# Fitting a nanobody to an Acetobacter transglutaminase-like protein

How does a binder cover a surface that is greasy and charged at once? This site, on a transglutaminase-like domain-containing protein from Acetobacter, mixes aromatic rings with arginines, acidic side chains and exposed backbone. Burying rings is generally favorable, but polar groups that lose their water need new partners.

The target sequence is: MQKHLIEMATTARSFLEPVWIEWHTARGGKLPAVPSQYTCGRSSLFVVKALSHVGITATWKTGVPRHSEDGPELGPIGFYANGQWQSHAWVEACGYIIDITADQFGAAPVIVVPTRDRRYAEGTEDAALPAFVANRTNAVEAIWPRWLTYCSHT

The starting nanobody, 122 residues long, is: EVQLVESGGGLVQPGGSLTLSCAASGFTVSSYIMAWYRQAPGKKRELVAGITSGGIPSYMDSVKGRFTISRDNAKNSVYLQMNSLRAEDTAVYYCARIEAEGLDDVFRRKSWGQGTLVTVSS

All structures and binding effects here are computed, not measured. Numbering runs sequentially along each chain, without an antibody numbering scheme.

In the starting model, the nanobody's third binding loop, CDR3, makes most of the contacts, with help from CDR1, CDR2 and the framework. Each step makes one or more substitutions in the template, the best design so far, and is compared with it.

## Step 1: Aspartate 105 to valine

What happens when this CDR3 acid becomes a small hydrophobic residue?

Prediction: The variant scores below the template. The binder's Asp105 rests against target Phe132 and forms a salt bridge with target Arg136. Valine cannot pair with that charge, a plausible cost, though the variant has no reliable pose to inspect. Aspartate stays.

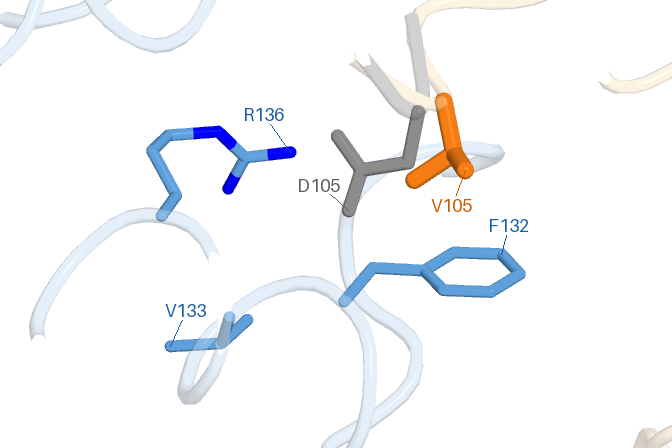
Aspartate 105 to valine near target Phe132 and Arg136, with the old side chain gray, the new one orange and target residues blue. These views use one predicted model apiece and draw its polar contacts as dashes; the text follows the consensus of the predictions, so the two can differ.

## Step 2: Isoleucine 98 to leucine, alanine 100 to arginine, glutamate 101 to leucine and leucine 103 to proline

How does CDR3 take four substitutions at once?

Prediction: Together they score far above the template, and all four carry forward. Leu98 keeps isoleucine's contact with target Phe132, while Leu101 lies against target Tyr38, which glutamate only grazed. Pro103 retains contacts with target Trp23, His24 and Arg42, trades Arg27 for Tyr38, and adds a hydrogen bond from its backbone to Arg42.

Arg100 looks less comfortable: where alanine had no steady contact, it puts positive charge near target Arg27 and Arg42. No single substitution can take the credit here.

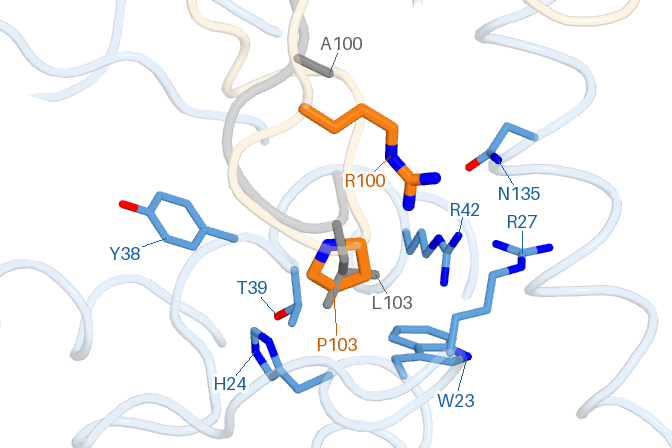
Leucine 103 to proline and alanine 100 to arginine, with target Trp23, His24, Arg27, Tyr38 and Arg42.

## Step 3: Proline 103 to isoleucine

What does a branched chain do in place of proline's ring?

Prediction: Isoleucine scores far below the template. Proline nestles among target Trp23, His24, Tyr38 and Arg42, whereas the variant cannot be placed with confidence. Proline restricts the backbone, so it may hold the loop in a shape that isoleucine does not. It remains.

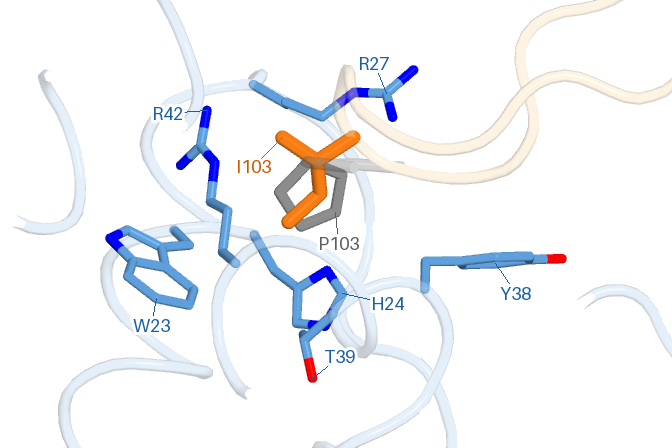
Proline 103 to isoleucine among target Trp23, His24, Tyr38 and Arg42.

## Step 4: Leucine 101 to tyrosine

How does an aromatic ring fare at this CDR3 position?

Prediction: It scores below the template, which keeps leucine. Both side chains lie against target Tyr38, so the contacts do not explain the difference.

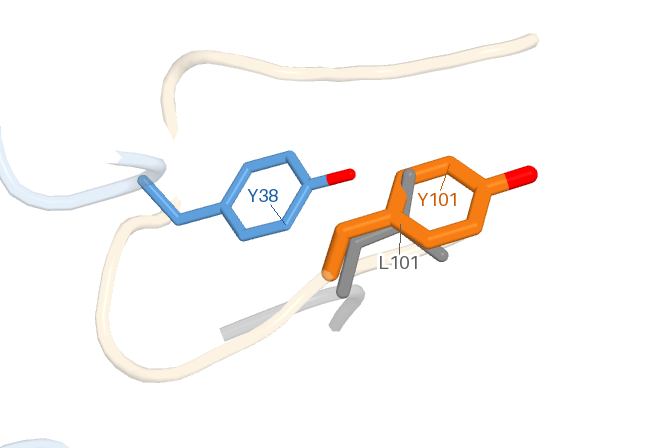
Leucine 101 to tyrosine beside target Tyr38.

## Step 5: Phenylalanine 107 to valine

What if this CDR3 side chain stays hydrophobic but shrinks?

Prediction: The result scores far below the template. The binder's Phe107 spans target Tyr38, Cys40, Ser87 and Phe105, and with valine no dependable pose emerges. Valine probably lacks the reach and flat face to cover that patch. Phenylalanine is retained.

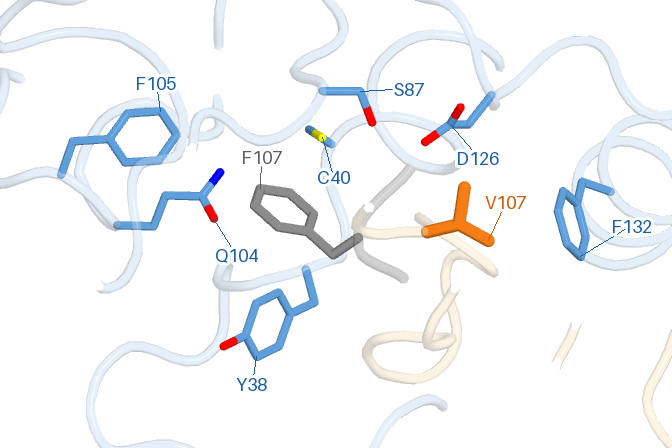
Phenylalanine 107 to valine, with target Tyr38, Cys40, Ser87 and Phe105.

## Step 6: Proline 103 to phenylalanine

How does a large aromatic group compare with proline?

Prediction: Phenylalanine scores far below the template and is dropped. Proline's neighbors on the target include Trp23 and Tyr38, yet offering them another aromatic ring yields no trustworthy pose. As with isoleucine, lost backbone restraint is a possible cause.

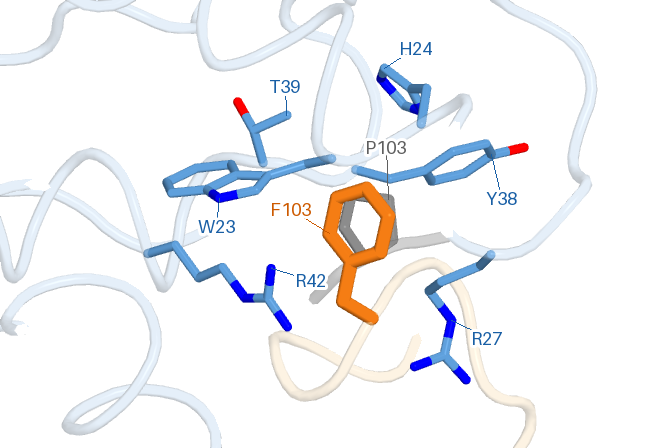
Proline 103 to phenylalanine near target Trp23, His24, Tyr38 and Arg42.

## Step 7: Tyrosine 59 to leucine and arginine 100 to glutamine

What comes of pairing a smaller CDR2 residue with a neutral one in CDR3?

Prediction: This design scores above the template and replaces it. Gln100 brushes target Asn135 and removes the positive charge near target Arg27 and Arg42. Position 59 stays peripheral: tyrosine skimmed target Pro130, and leucine skims Leu129 and Pro130.

Nearby, binder Ser58 moves from target Pro130 to Ala131, hydrogen bonding to its backbone. Binder Met60 gains target Leu129, while binder Arg45 loses target His67. Reduced repulsion and the rearrangement around CDR2 may both contribute.

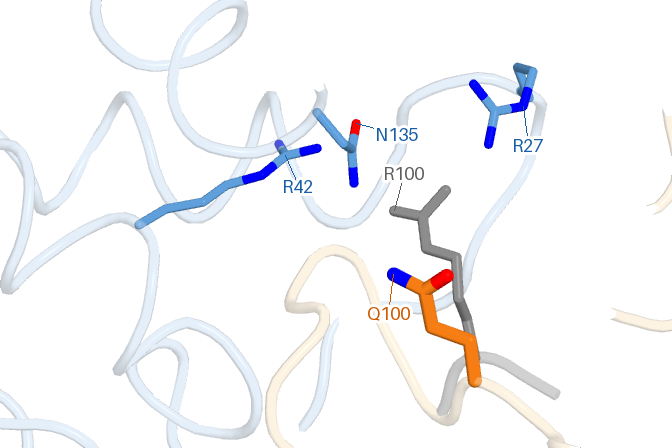
Arginine 100 to glutamine, with target Arg27, Arg42 and Asn135.

## Step 8: Phenylalanine 107 to glycine

What follows from removing this side chain altogether?

Prediction: Glycine scores below the template, so phenylalanine stays. The ring's contacts with target Tyr38, Cys40, Ser87 and Phe105 dwindle to a faint touch on Ser87, again suggesting that the patch needs filling. The contacts do not explain why valine, tried on an earlier template, costs more.

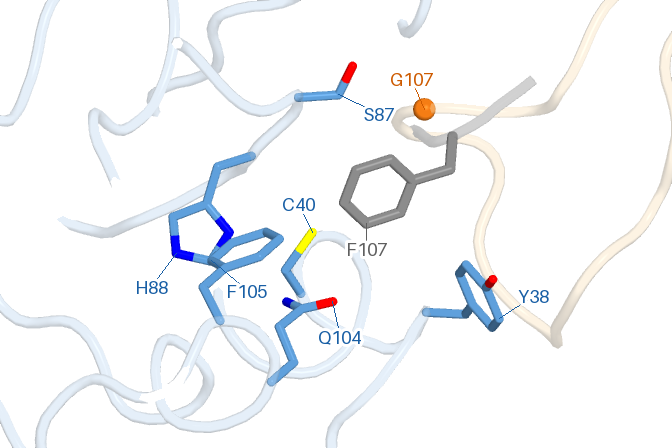
Phenylalanine 107 to glycine beside target Tyr38, Cys40, Ser87 and Phe105.

## Step 9: Aspartate 104 to tyrosine

How does CDR3 respond when a short acid becomes a phenol?

Prediction: The substitution scores below the template and is set aside. Binder Asp104 makes a backbone-to-backbone hydrogen bond with target Tyr38 and also bonds to the backbone of Cys40 and Gly41. Tyrosine instead hydrogen bonds to target Trp23 and His24. The pose shifts, and binder Tyr37, Ser58 and Met60 each lose a contact. A compact carboxylate, well suited to backbone NH groups, seems to seat the loop better.

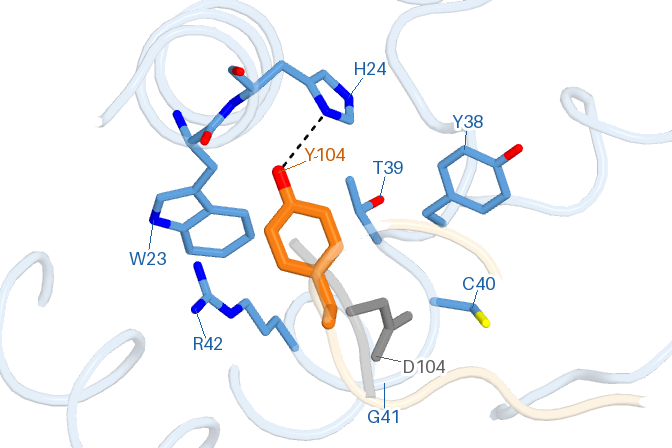
Aspartate 104 to tyrosine, with target Trp23, His24 and Tyr38 through Arg42.

## Step 10: Proline 103 to phenylalanine in the current template

How does this substitution fare with Leu59 and Gln100 in the binder?

Prediction: Again it scores far below the template. Phenylalanine touches target Arg27, Tyr38, Thr39 and Arg42 as well as proline's partners Trp23 and His24, but the backbone hydrogen bond to Arg42 disappears. The pose moves, and binder Asp104 loses its backbone pairing with target Tyr38. Extra contact apparently cannot compensate for disturbed loop geometry, and proline stays.

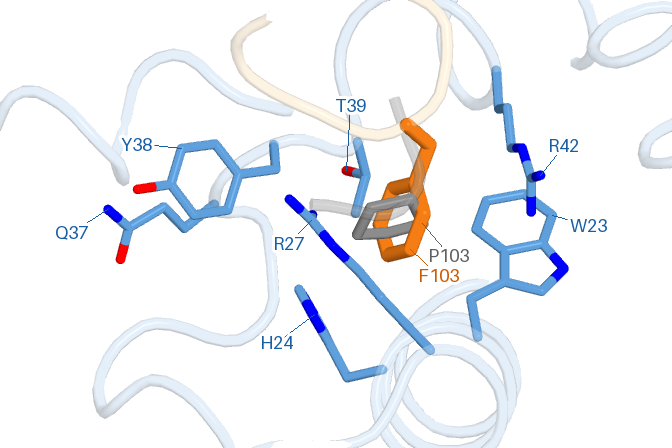
Proline 103 to phenylalanine, with target Trp23, His24, Arg27, Tyr38, Thr39 and Arg42.

## Step 11: Glycine 50 to tyrosine and lysine 110 to valine

What is the effect of adding a ring to CDR2 while removing a charge from CDR3?

Prediction: The pair scores far below the template, and neither is kept. Where glycine scarcely reached target Leu129, Tyr50 meets Leu129 and Pro130 and bonds to the Ala131 backbone. Val110 touches target Ser68 but gives up lysine's salt bridge to Asp126. Binder Tyr37 also stops packing against Asp126, and binder Ser58 loses its Leu129 contact and Ala131 bond. Crowding at position 50, the missing salt bridge or both could be responsible.

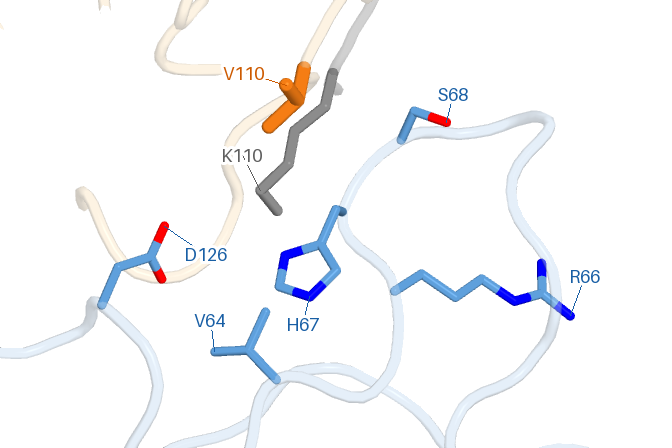
Lysine 110 to valine near target His67, Ser68 and Asp126.

## Step 12: Aspartate 105 to tryptophan

What does the largest side chain do in this acid's place?

Prediction: Tryptophan scores far below the template and is discarded. It keeps aspartate's contact with target Phe132 but loses the salt bridge to Arg136. The pose shifts, and binder Arg108 comes away from Phe132. Taken with valine, this suggests that the charge pair matters more than added hydrophobic surface.

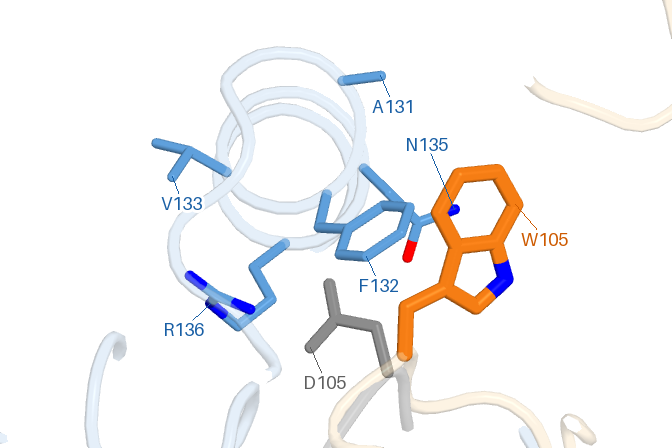
Aspartate 105 to tryptophan beside target Phe132, Asn135 and Arg136.

## Step 13: Glycine 50 to phenylalanine and proline 103 to histidine

How do new aromatic rings in CDR2 and CDR3 behave together?

Prediction: They score far below the template, which is unchanged. In the template, Gly50 lightly touches target Leu129, and Pro103 meets target Trp23, His24 and Arg42. The variant's placement is too uncertain to compare. Losing proline fits the earlier drops, but the effect of Phe50 cannot be separated.

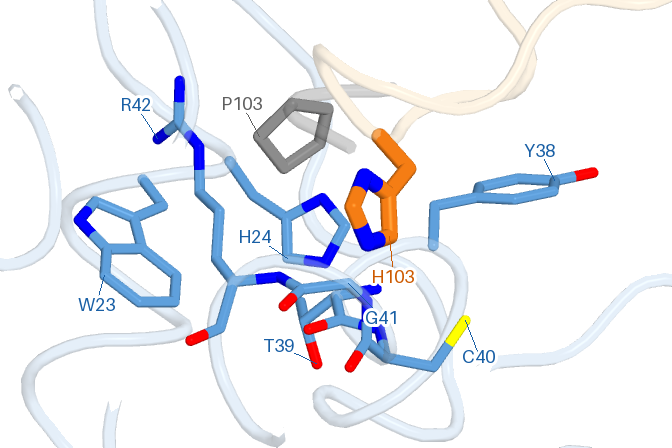
Proline 103 to histidine, laid onto the template's pose, near target Trp23, His24, Tyr38 and Arg42.

## Step 14: Leucine 101 to glutamate and arginine 108 to isoleucine

What if CDR3 gains an acid and sheds a base?

Prediction: This combination scores far below the template and is not adopted. Position 101 still contacts target Tyr38, and position 108 still contacts target Phe132. Elsewhere, binder Ser58 slips from target Ala131 to Pro130, binder Met60 loses target Leu129, and binder Asp104 gains a bond to the target's Thr39 backbone. These changes do not clearly explain so large a drop, though glutamate may suit an aromatic neighbor less well than leucine does.

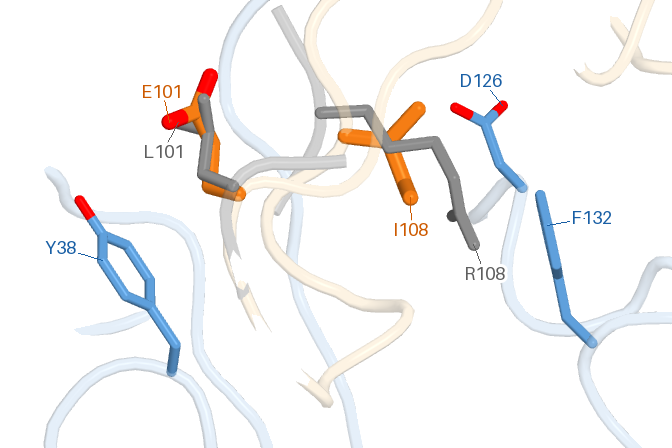
Leucine 101 to glutamate and arginine 108 to isoleucine, with target Tyr38, Asp126 and Phe132.

## Step 15: Isoleucine 33 to phenylalanine

How does a ring compare with a branched chain in CDR1?

Prediction: Phenylalanine scores above the template and is kept. Isoleucine touched only target Phe132, while Phe33 also covers Leu129 and Ala131. Binder Arg45 regains target His67. The broader side chain probably fits this nonpolar patch more fully.

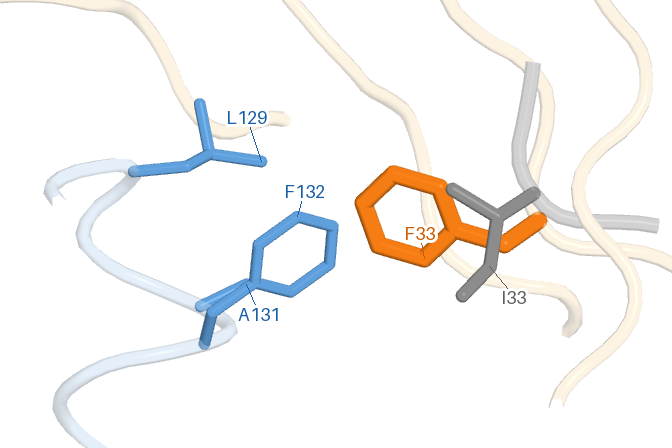
Isoleucine 33 to phenylalanine, with target Leu129, Ala131 and Phe132.

## The resulting design

The best design comes from step 15 and scores far above the start, with a confidently predicted interface. It carries Phe33, Leu59, Leu98, Gln100, Leu101 and Pro103.

Its sequence is: EVQLVESGGGLVQPGGSLTLSCAASGFTVSSYFMAWYRQAPGKKRELVAGITSGGIPSLMDSVKGRFTISRDNAKNSVYLQMNSLRAEDTAVYYCARLEQLGPDDVFRRKSWGQGTLVTVSS

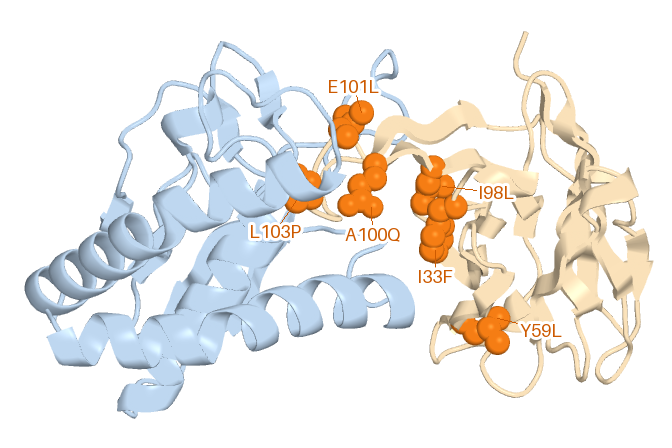
The final complex, with the target pale blue, the binder pale orange and side chains that differ from the start as orange spheres.

## What this target wants from a binder

The predictions favor a precisely shaped CDR3. Proline suits position 103, against target Trp23 and His24, with its backbone bonded to Arg42. Aspartate suits both 104, facing the target backbone at Cys40 and Gly41, and 105, opposite target Arg136.

Hydrophobic side chains are favored in particular places: phenylalanine at 107 beside target Tyr38 and Phe105, leucine at 101 on target Tyr38, and phenylalanine at 33 across target Leu129, Ala131 and Phe132. A neutral residue at 100 and a lysine at 110, paired with target Asp126, also look useful, though neither is tested alone.

The predictions disfavor replacing the binder's Pro103, shrinking its Phe107 or trading either of those aspartates for bulk. Added rings fare poorly where they displace existing hydrogen bonds or salt bridges, even when they touch more of the target.